# Shaping a minibinder against a Frankiaceae DUF4864 protein

The starting design was a 63-residue minibinder with an N-terminal loop and two helices, and it had no reliably predicted position on its target, a DUF4864 domain-containing protein from a Frankiaceae bacterium. All structures and changes in binding described here came from computation, not experiment.

Target sequence: MTESGSSTPSTGPVAPSPALSPSAVVLAQLEGLRFEPSDGDGAGPGMLSVWAFASPGNREATGPVDRFASMLRSPLYRGLLEHRAAQLGPPRVMGEQAQQEVLVLTADDRTMGFTWVLGRQSDPPYAGCWMTDGVLRHPEEGER

Starting binder: MAIVIEDPDYDIREFLERLRRALEEYEKNPGWFPSPELRRAYIRFLERLIARVEAELEEEEAA

In silico complex, binder last:
């Protein structure tokens, strides 16, 4: 039946861990976002799972969590909410940075590209953990 | 369930161009962001990312 992703939580939310690969970190976030209502208010459980992986610097730039949630509901990122499907490309790891491209089929049948940029943390409490420094939405095709 | 999409042939130069175009779009579209402060934070993030990718590309080509 099955695991919809390899990081599907067994009993609770997935948390940062040095054992999680860059792709596993991104999959956990996408699974949460897939079930986050687009027209909700504030940060629901899906957005909280994304927030759990936000690096300390990312949190300082985009927080508090309700402000982060409003960013995810903005035109830039709302295509991630309730998406129908997501496909990950291979991650690229460059030292302490990783990049994970994701192609998303949105709830209204648009194809949108995103790249998760992850940083491996050096300081406690997340030493060794890949965490999200930011997510880039790709420019739309056809705008060329 | 996920749609199976063929793995793209990732090119760091195409990624860098995509980042540069994204920066232009973010500069042109303040309404994409809930506040000017969040917009500026993301522009800073993009500028730092572009510089990091440029440095990595130059190091790999020099090797």
């Amino acid at each position: 039946m099955t695991e919809s992703g390899s990081s599907t939580p067994s009993t609770g939310p997935v948390a940062p861990s040095p054992a999680l690969s860059p792709s596993a970190v991104v999959l956990a976030q996408l699974e949460g976002l897939r079930f986050e209502p687009s027209d909700g208010d504030g940060a629901g459980p899906g957005m909280l799972s994304v927030w759990a992986f936000a690096s300390p610097g990312n949190r300082e730039a985009t927080g508090p969590v309700d402000r982060f949630a409003s960013m995810l509901r903005s035109p830039l990122y709302r295509g991630l909410l309730e998406h129908r499907a997501a496909q990950l490309g291979p991650p690229r790891v460059m030292g302490e940075q990783a990049q994970q491209e994701v192609l998303v089929l949105t709830a209204d049948d648009r194809t949108m590209g995103f790249t998760w940029v992850l940083g491996r943390q050096s300081d406690p409490p997340y030493a060794g953990c890949w965490m999200t420094d930011g997510v880039l939405r790709h420019p739309e095709e056809g705008e060329r | 369930m996920a749609i199976v999409i063929e793995d793209p042939d990732y090119d760091i130069r195409e990624f860098l161009e995509r980042l540069r175009r994204a920066l232009e779009e973010y500069e042109k579209n303040p309404g994409w962001f809930p506040s000017p402060e969040l917009r500026r934070a993301y522009i800073r993030f993009l500028e730092r990312l572009i510089a990091r990718v440029e440095a990595e590309l130059e190091e790999e080509e020099a090797a």

Each round made substitutions in the parent sequence, the best binder up to that point, and was judged against it.

## The binder's loops and helices

Round 1 changed Gly31 to Ala in the loop between the helices and Leu49 to Asp in helix 2. Neither had known contacts. The variant was less likely to bind, by the model. It too lacked a settled position, leaving no structural explanation.

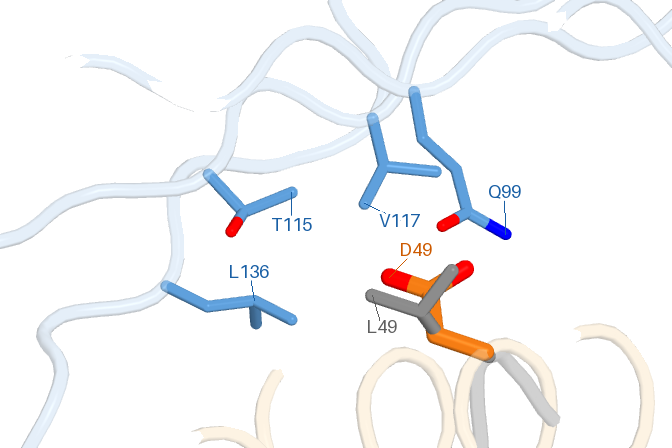
Leu49 to Asp near target Gln99, Val117 and Leu136, with the old side chain gray, the new one orange and target residues blue. In every panel, a dashed line is a polar contact in that particular model; the text goes by what most predictions agree on, which may be fewer bonds.

In round 2, Arg18 to His altered a helix 1 residue with no established partners. The predicted chance of binding fell, and the binder's placement remained uncertain.

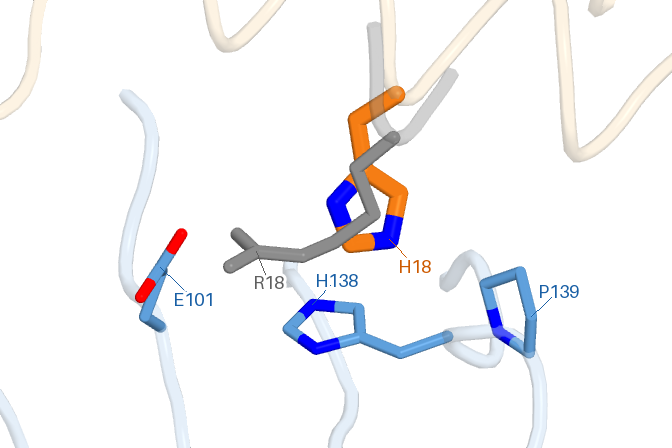
Arg18 to His beside target Glu101, His138 and Pro139.

Round 3 changed Asp7 to Trp in the N-terminal loop, again with no known contacts. The model judged binding more likely. The binder now had a defined position, with Trp7 against target Gly89, Pro90, Glu101, Val102 and Leu103. The broad indole ring probably covered this patch as a small, charged aspartate could not. Trp7 entered the parent sequence.

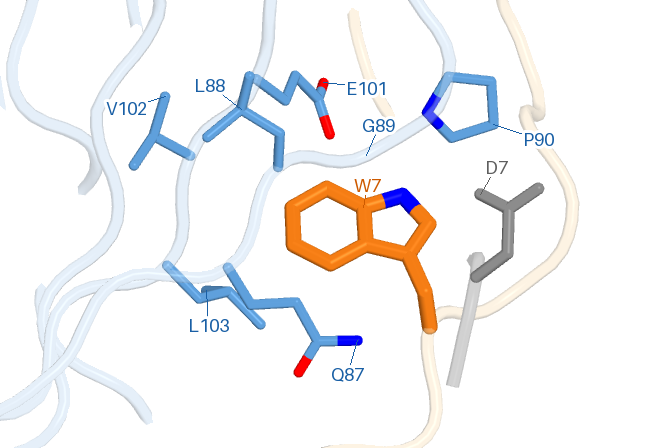
Asp7 to Trp among target Gly89, Pro90, Glu101 and Leu103.

## Facing the target's strands

Round 4 tested Phe15 to Tyr in helix 1, where the phenyl ring lay against target Gln99 and Thr115. Binding became less likely in the model, and the placement became unreliable. The added hydroxyl may have been hard to accommodate.

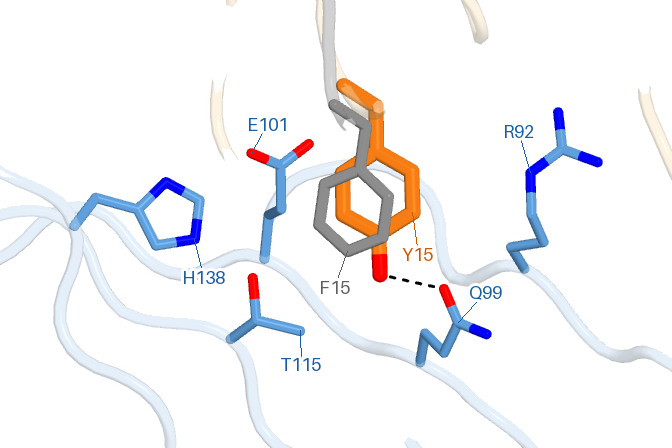
Phe15 to Tyr near target Gln99, Glu101 and Thr115.

Round 5 repeated Phe15 to Tyr and added Glu56 to Val in helix 2. Glu56 had formed a salt bridge with target Arg92 and touched Met94. This pair was far less likely to bind, by the model, and had no clear placement. The steeper fall than with Tyr15 alone suggested a further cost from losing the salt bridge.

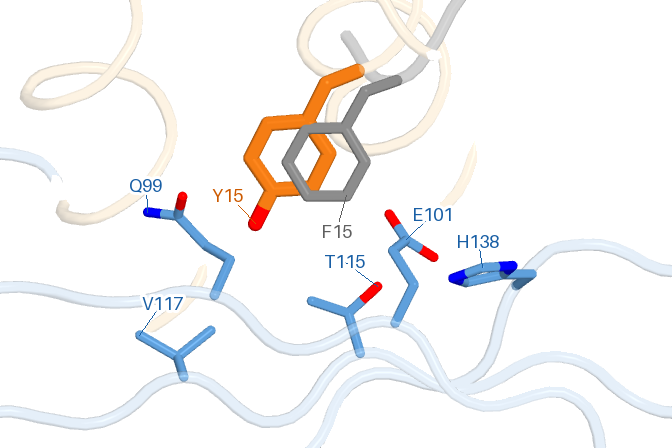
Phe15 to Tyr with target Gln99, Thr115 and Val117.

Round 6 combined Trp7 to Leu with Arg18 to His. Trp7 had covered the patch around target Pro90, while Arg18 paired with target Glu101 and touched His138. Predicted binding became much less likely, with no dependable arrangement. Both the smaller leucine and the shorter, mostly neutral histidine could have contributed.

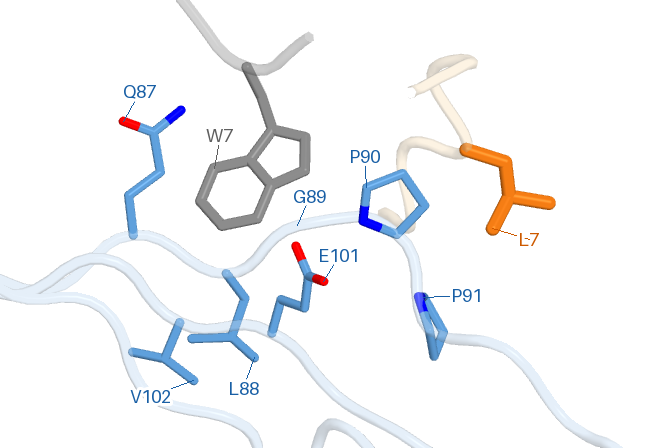
Trp7 to Leu overlaid near target Gly89, Pro90 and Glu101.

In round 7, Arg21 to Leu replaced a helix 1 residue that rested on target Pro139, close to the like charge of Arg144. The model rated the variant less likely to bind and could not place it reliably. Any relief of repulsion was evidently insufficient; the contacts did not explain why.

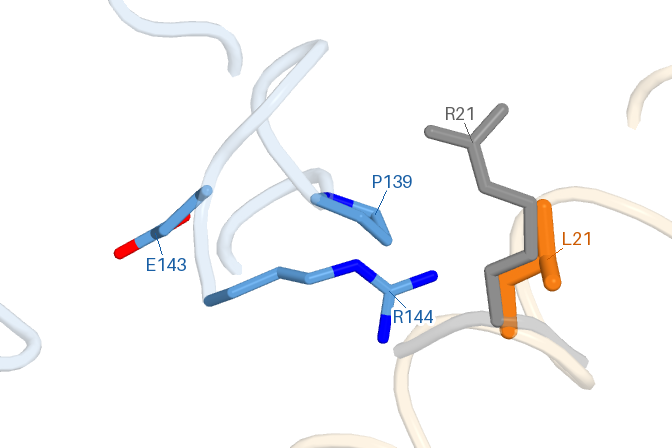
Arg21 to Leu beside target Pro139, Glu143 and Arg144.

Round 8 changed Ile5 to Ser and Phe45 to Trp. Ile5 had touched target Leu103, and Phe45, in helix 2, had met target Val117, Asp133, Gly134 and Leu136. By the model, binding was far more likely. Ser5 made no lasting contact, but binder Ile3 now touched target Leu103 and hydrogen-bonded through its backbone to Gln87. Trp45 exchanged target Leu136 for Val135. A repositioned loop, a larger ring or both may have helped, and both substitutions were kept.

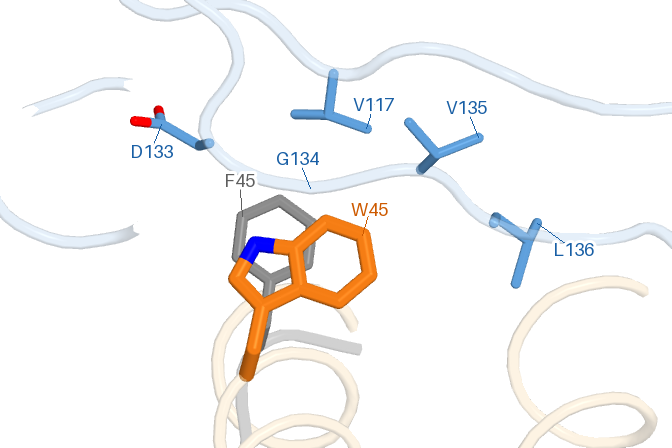
Phe45 to Trp against target Val117, Asp133, Gly134 and Val135.

Round 9 tried Arg18 to Phe. The arginine had a salt bridge to target Glu101, a hydrogen bond to His138, and packing against Leu136, His138 and Pro139. The modelled likelihood of binding dropped sharply. Phe18 preserved the packing but neither polar interaction, suggesting that arginine's charged tip mattered more than bulk.

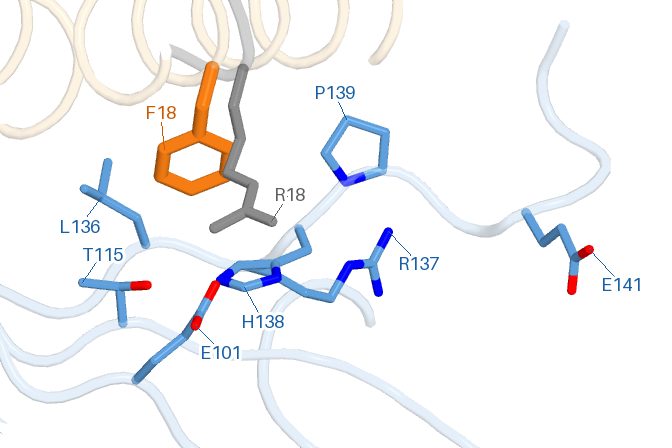
Arg18 to Phe among target Glu101, Leu136, His138 and Pro139.

## Around the edges of the site

Round 10 paired Ile3 to Val with Glu37 to Asn. Ile3 had bonded to target Gln87 and lain along Leu103, Val104 and Leu105; Glu37, in helix 2, had paired with target Arg67. The variant was much less likely to bind, by the model. Val3 and its neighbor Val4 lost their hold, and neutral Asn37 only grazed Arg67. Either loss could have been responsible.

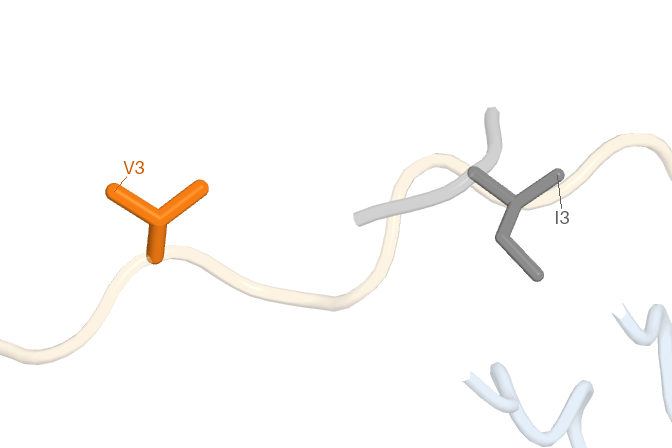
Ile3 to Val, with no target residue near enough to draw.

Round 11 made two helix 2 substitutions, Tyr42 to Gln and Leu49 to Tyr. Tyr42 had rested on target Met71, while Leu49 only brushed target Gln97 and Val117. The predicted chance of binding rose. Gln42 kept Met71 and hydrogen-bonded to target Tyr77; Tyr49 packed against Val117 and hydrogen-bonded to target Gln99. Each plausibly suited a partly polar surface, though neither was tested alone. Both joined the parent sequence.

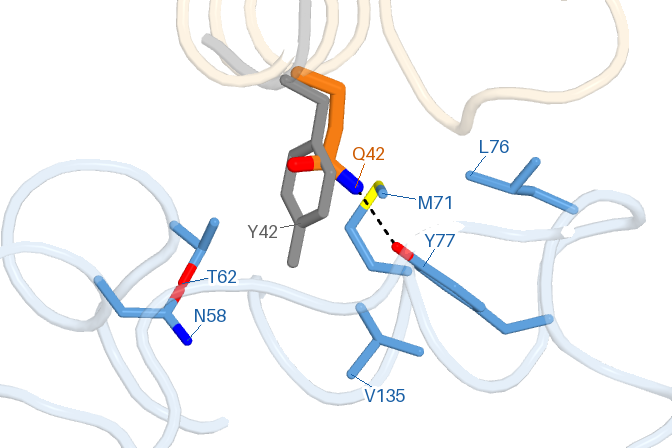
Tyr42 to Gln near target Met71, Leu76 and Tyr77.

Round 12 changed Arg18 to Tyr, at the Glu101 salt bridge, and Pro34 to Ile, where the connecting loop met target Ser70, Met71 and Ser74. The model found binding far less likely and gave no trustworthy placement. Losing arginine's charge fitted the earlier results, although removing proline might also have loosened the loop.

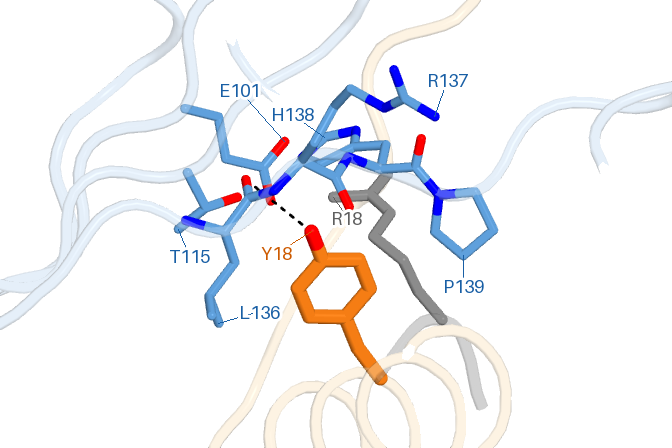
Arg18 to Tyr near target Glu101, Leu136 and His138.

In round 13, Tyr10 to Asn and Glu56 to Gln altered residues flanking target Arg92. Tyr10 had packed against and hydrogen-bonded to it, and Glu56 had supplied the opposite charge. Binding was predicted to be less likely. Asn10 made only a backbone hydrogen bond to Arg92, and Gln56 bonded to target Gln97 instead. These bonds apparently did not replace the ring and the charge.

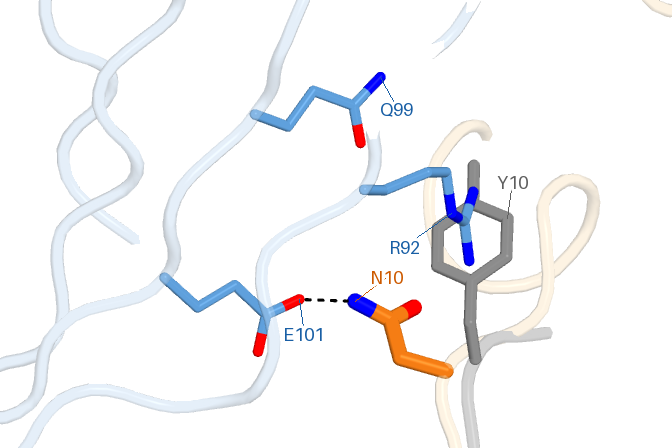
Tyr10 to Asn with target Arg92, Gln99 and Glu101.

Round 14 combined Trp7 to Asp with Glu56 to Arg. Trp7 had spanned target Gln87 through Pro90, plus Glu101 and Leu103, while Glu56 paired with Arg92. The variant was less likely to bind, by the model. Asp7 touched only Pro90, Arg56 lay against target Met94, and binder Ile3 and Val4 lost their bonds to Gln87. A loosened loop and the reversed charge were both plausible causes.

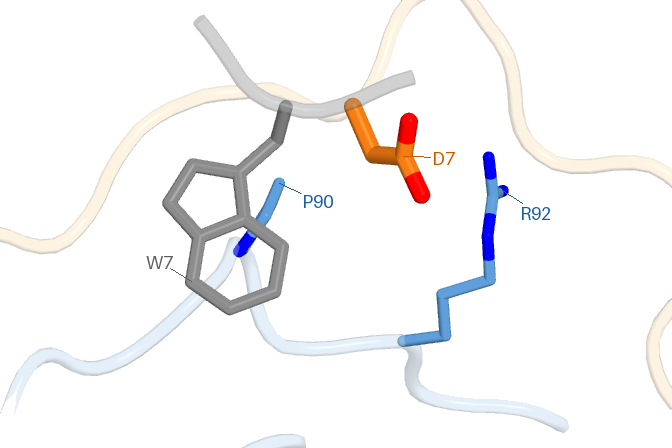
Trp7 to Asp near target Pro90 and Arg92.

## Around target Leu136 and the loop beyond it

Round 15 changed Val4 to Ile and Leu19 to Lys. Val4 had bonded through its backbone to target Gln87 and touched Leu103; Leu19, in helix 1, had packed against target Leu136. Modelled binding became far less likely, and the binder lost its defined position. A charge against nonpolar Leu136 was a reasonable suspect, but Ile4 could not be excluded.

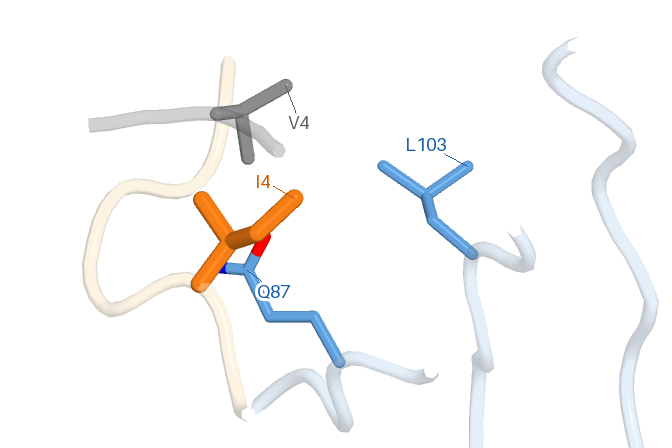
Val4 to Ile overlaid beside target Gln87 and Leu103.

Round 16 tested Gln42 to Leu with Leu46 to Phe. Gln42 had contacted target Met71 and Tyr77, and Leu46 had touched target Leu136. The model made this pair much less likely to bind. Leu42 kept Met71 but lost the Tyr77 hydrogen bond. Phe46 added target Val135, while binder Arg21 lost a salt bridge to target Glu141. The extra nonpolar contact seemingly did not repay the polar losses.

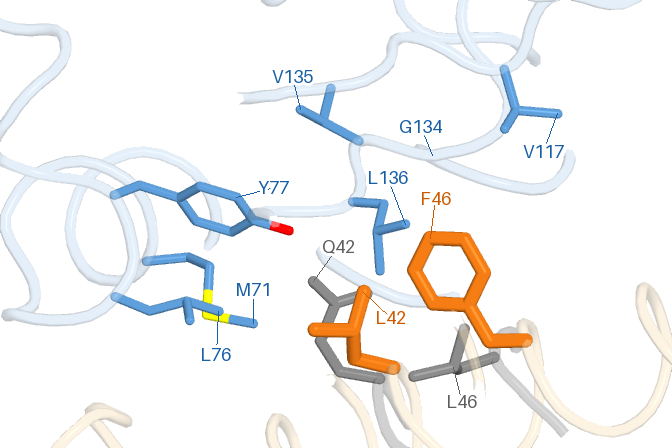
Gln42 to Leu and Leu46 to Phe with target Met71, Tyr77, Val135 and Leu136.

Round 17 brought together Leu19 to Ala, against target Leu136, and Glu56 to Tyr, opposite target Arg92. The computed likelihood of binding declined. Ala19 scarcely reached Leu136, and Tyr56 traded the salt bridge for packing on target Met94. Either change might account for the decline.

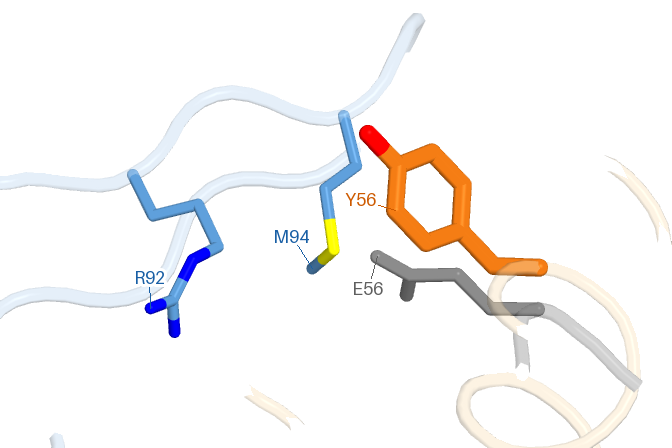
Glu56 to Tyr near target Arg92 and Met94.

Round 18 changed Glu25 to Arg in helix 1. Glu25 had touched target Pro139 and hydrogen-bonded to the backbone of Glu140. The variant was about as likely to bind, by the model. Arg25 kept Pro139, reached target Glu143 and bonded to the backbone of Arg144, while binder Arg21 lost Glu141. Gains and losses may have balanced, and the parent sequence stayed unchanged.

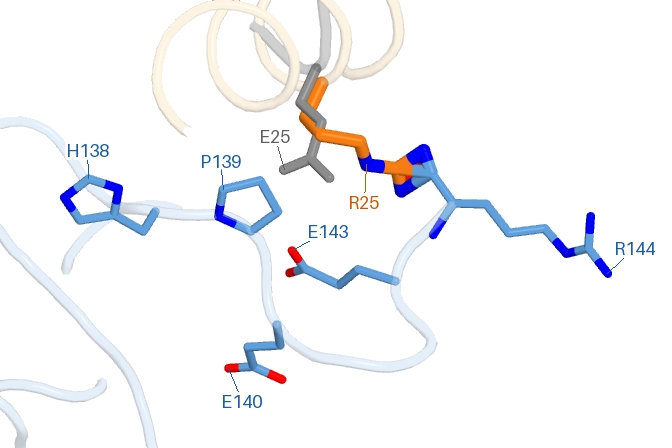
Glu25 to Arg beside target Pro139, Glu140, Glu143 and Arg144.

## The whole interface

The best design came from round 11 and carried Ile5 to Ser, Asp7 to Trp, Tyr42 to Gln, Phe45 to Trp and Leu49 to Tyr. By the model, it was far more likely to bind than the starting design, and its interface was predicted with confidence.

Final binder: MAIVSEWPDYDIREFLERLRRALEEYEKNPGWFPSPELRRAQIRWLERYIARVEAELEEEEAA

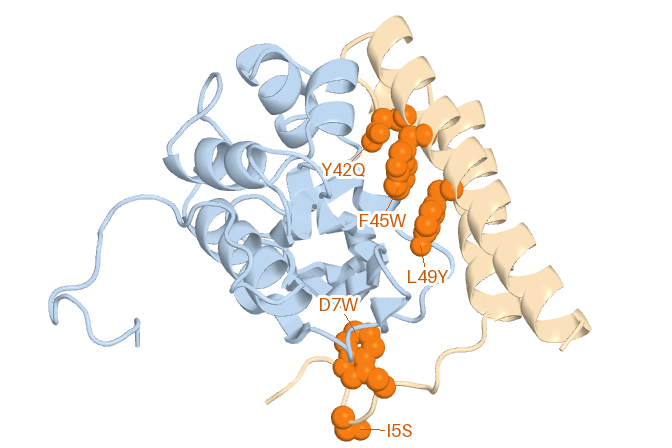
The final complex, with the target pale blue, the binder pale orange and the substituted side chains as orange spheres.

The predictions favored a large aromatic residue at binder position 7, over target Gly89, Pro90 and Leu103, and arginine at 18, opposite target Glu101. They also preferred Phe15 to tyrosine and Arg21 to leucine, while position 25 accepted either charge.

Support for the rest came from combined substitutions. The favored arrangement held binder Ile3 and Val4 against target Gln87, Leu19 and Leu46 against target Leu136, and Trp45 over target Val117 and Gly134. Binder Gln42 and Tyr49 hydrogen-bonded to target Tyr77 and Gln99, and the acidic Glu37 and Glu56 faced target Arg67 and Arg92. Above all, the predictions argued against shrinking the ring at position 7 or trading salt bridges and hydrogen bonds for nonpolar bulk.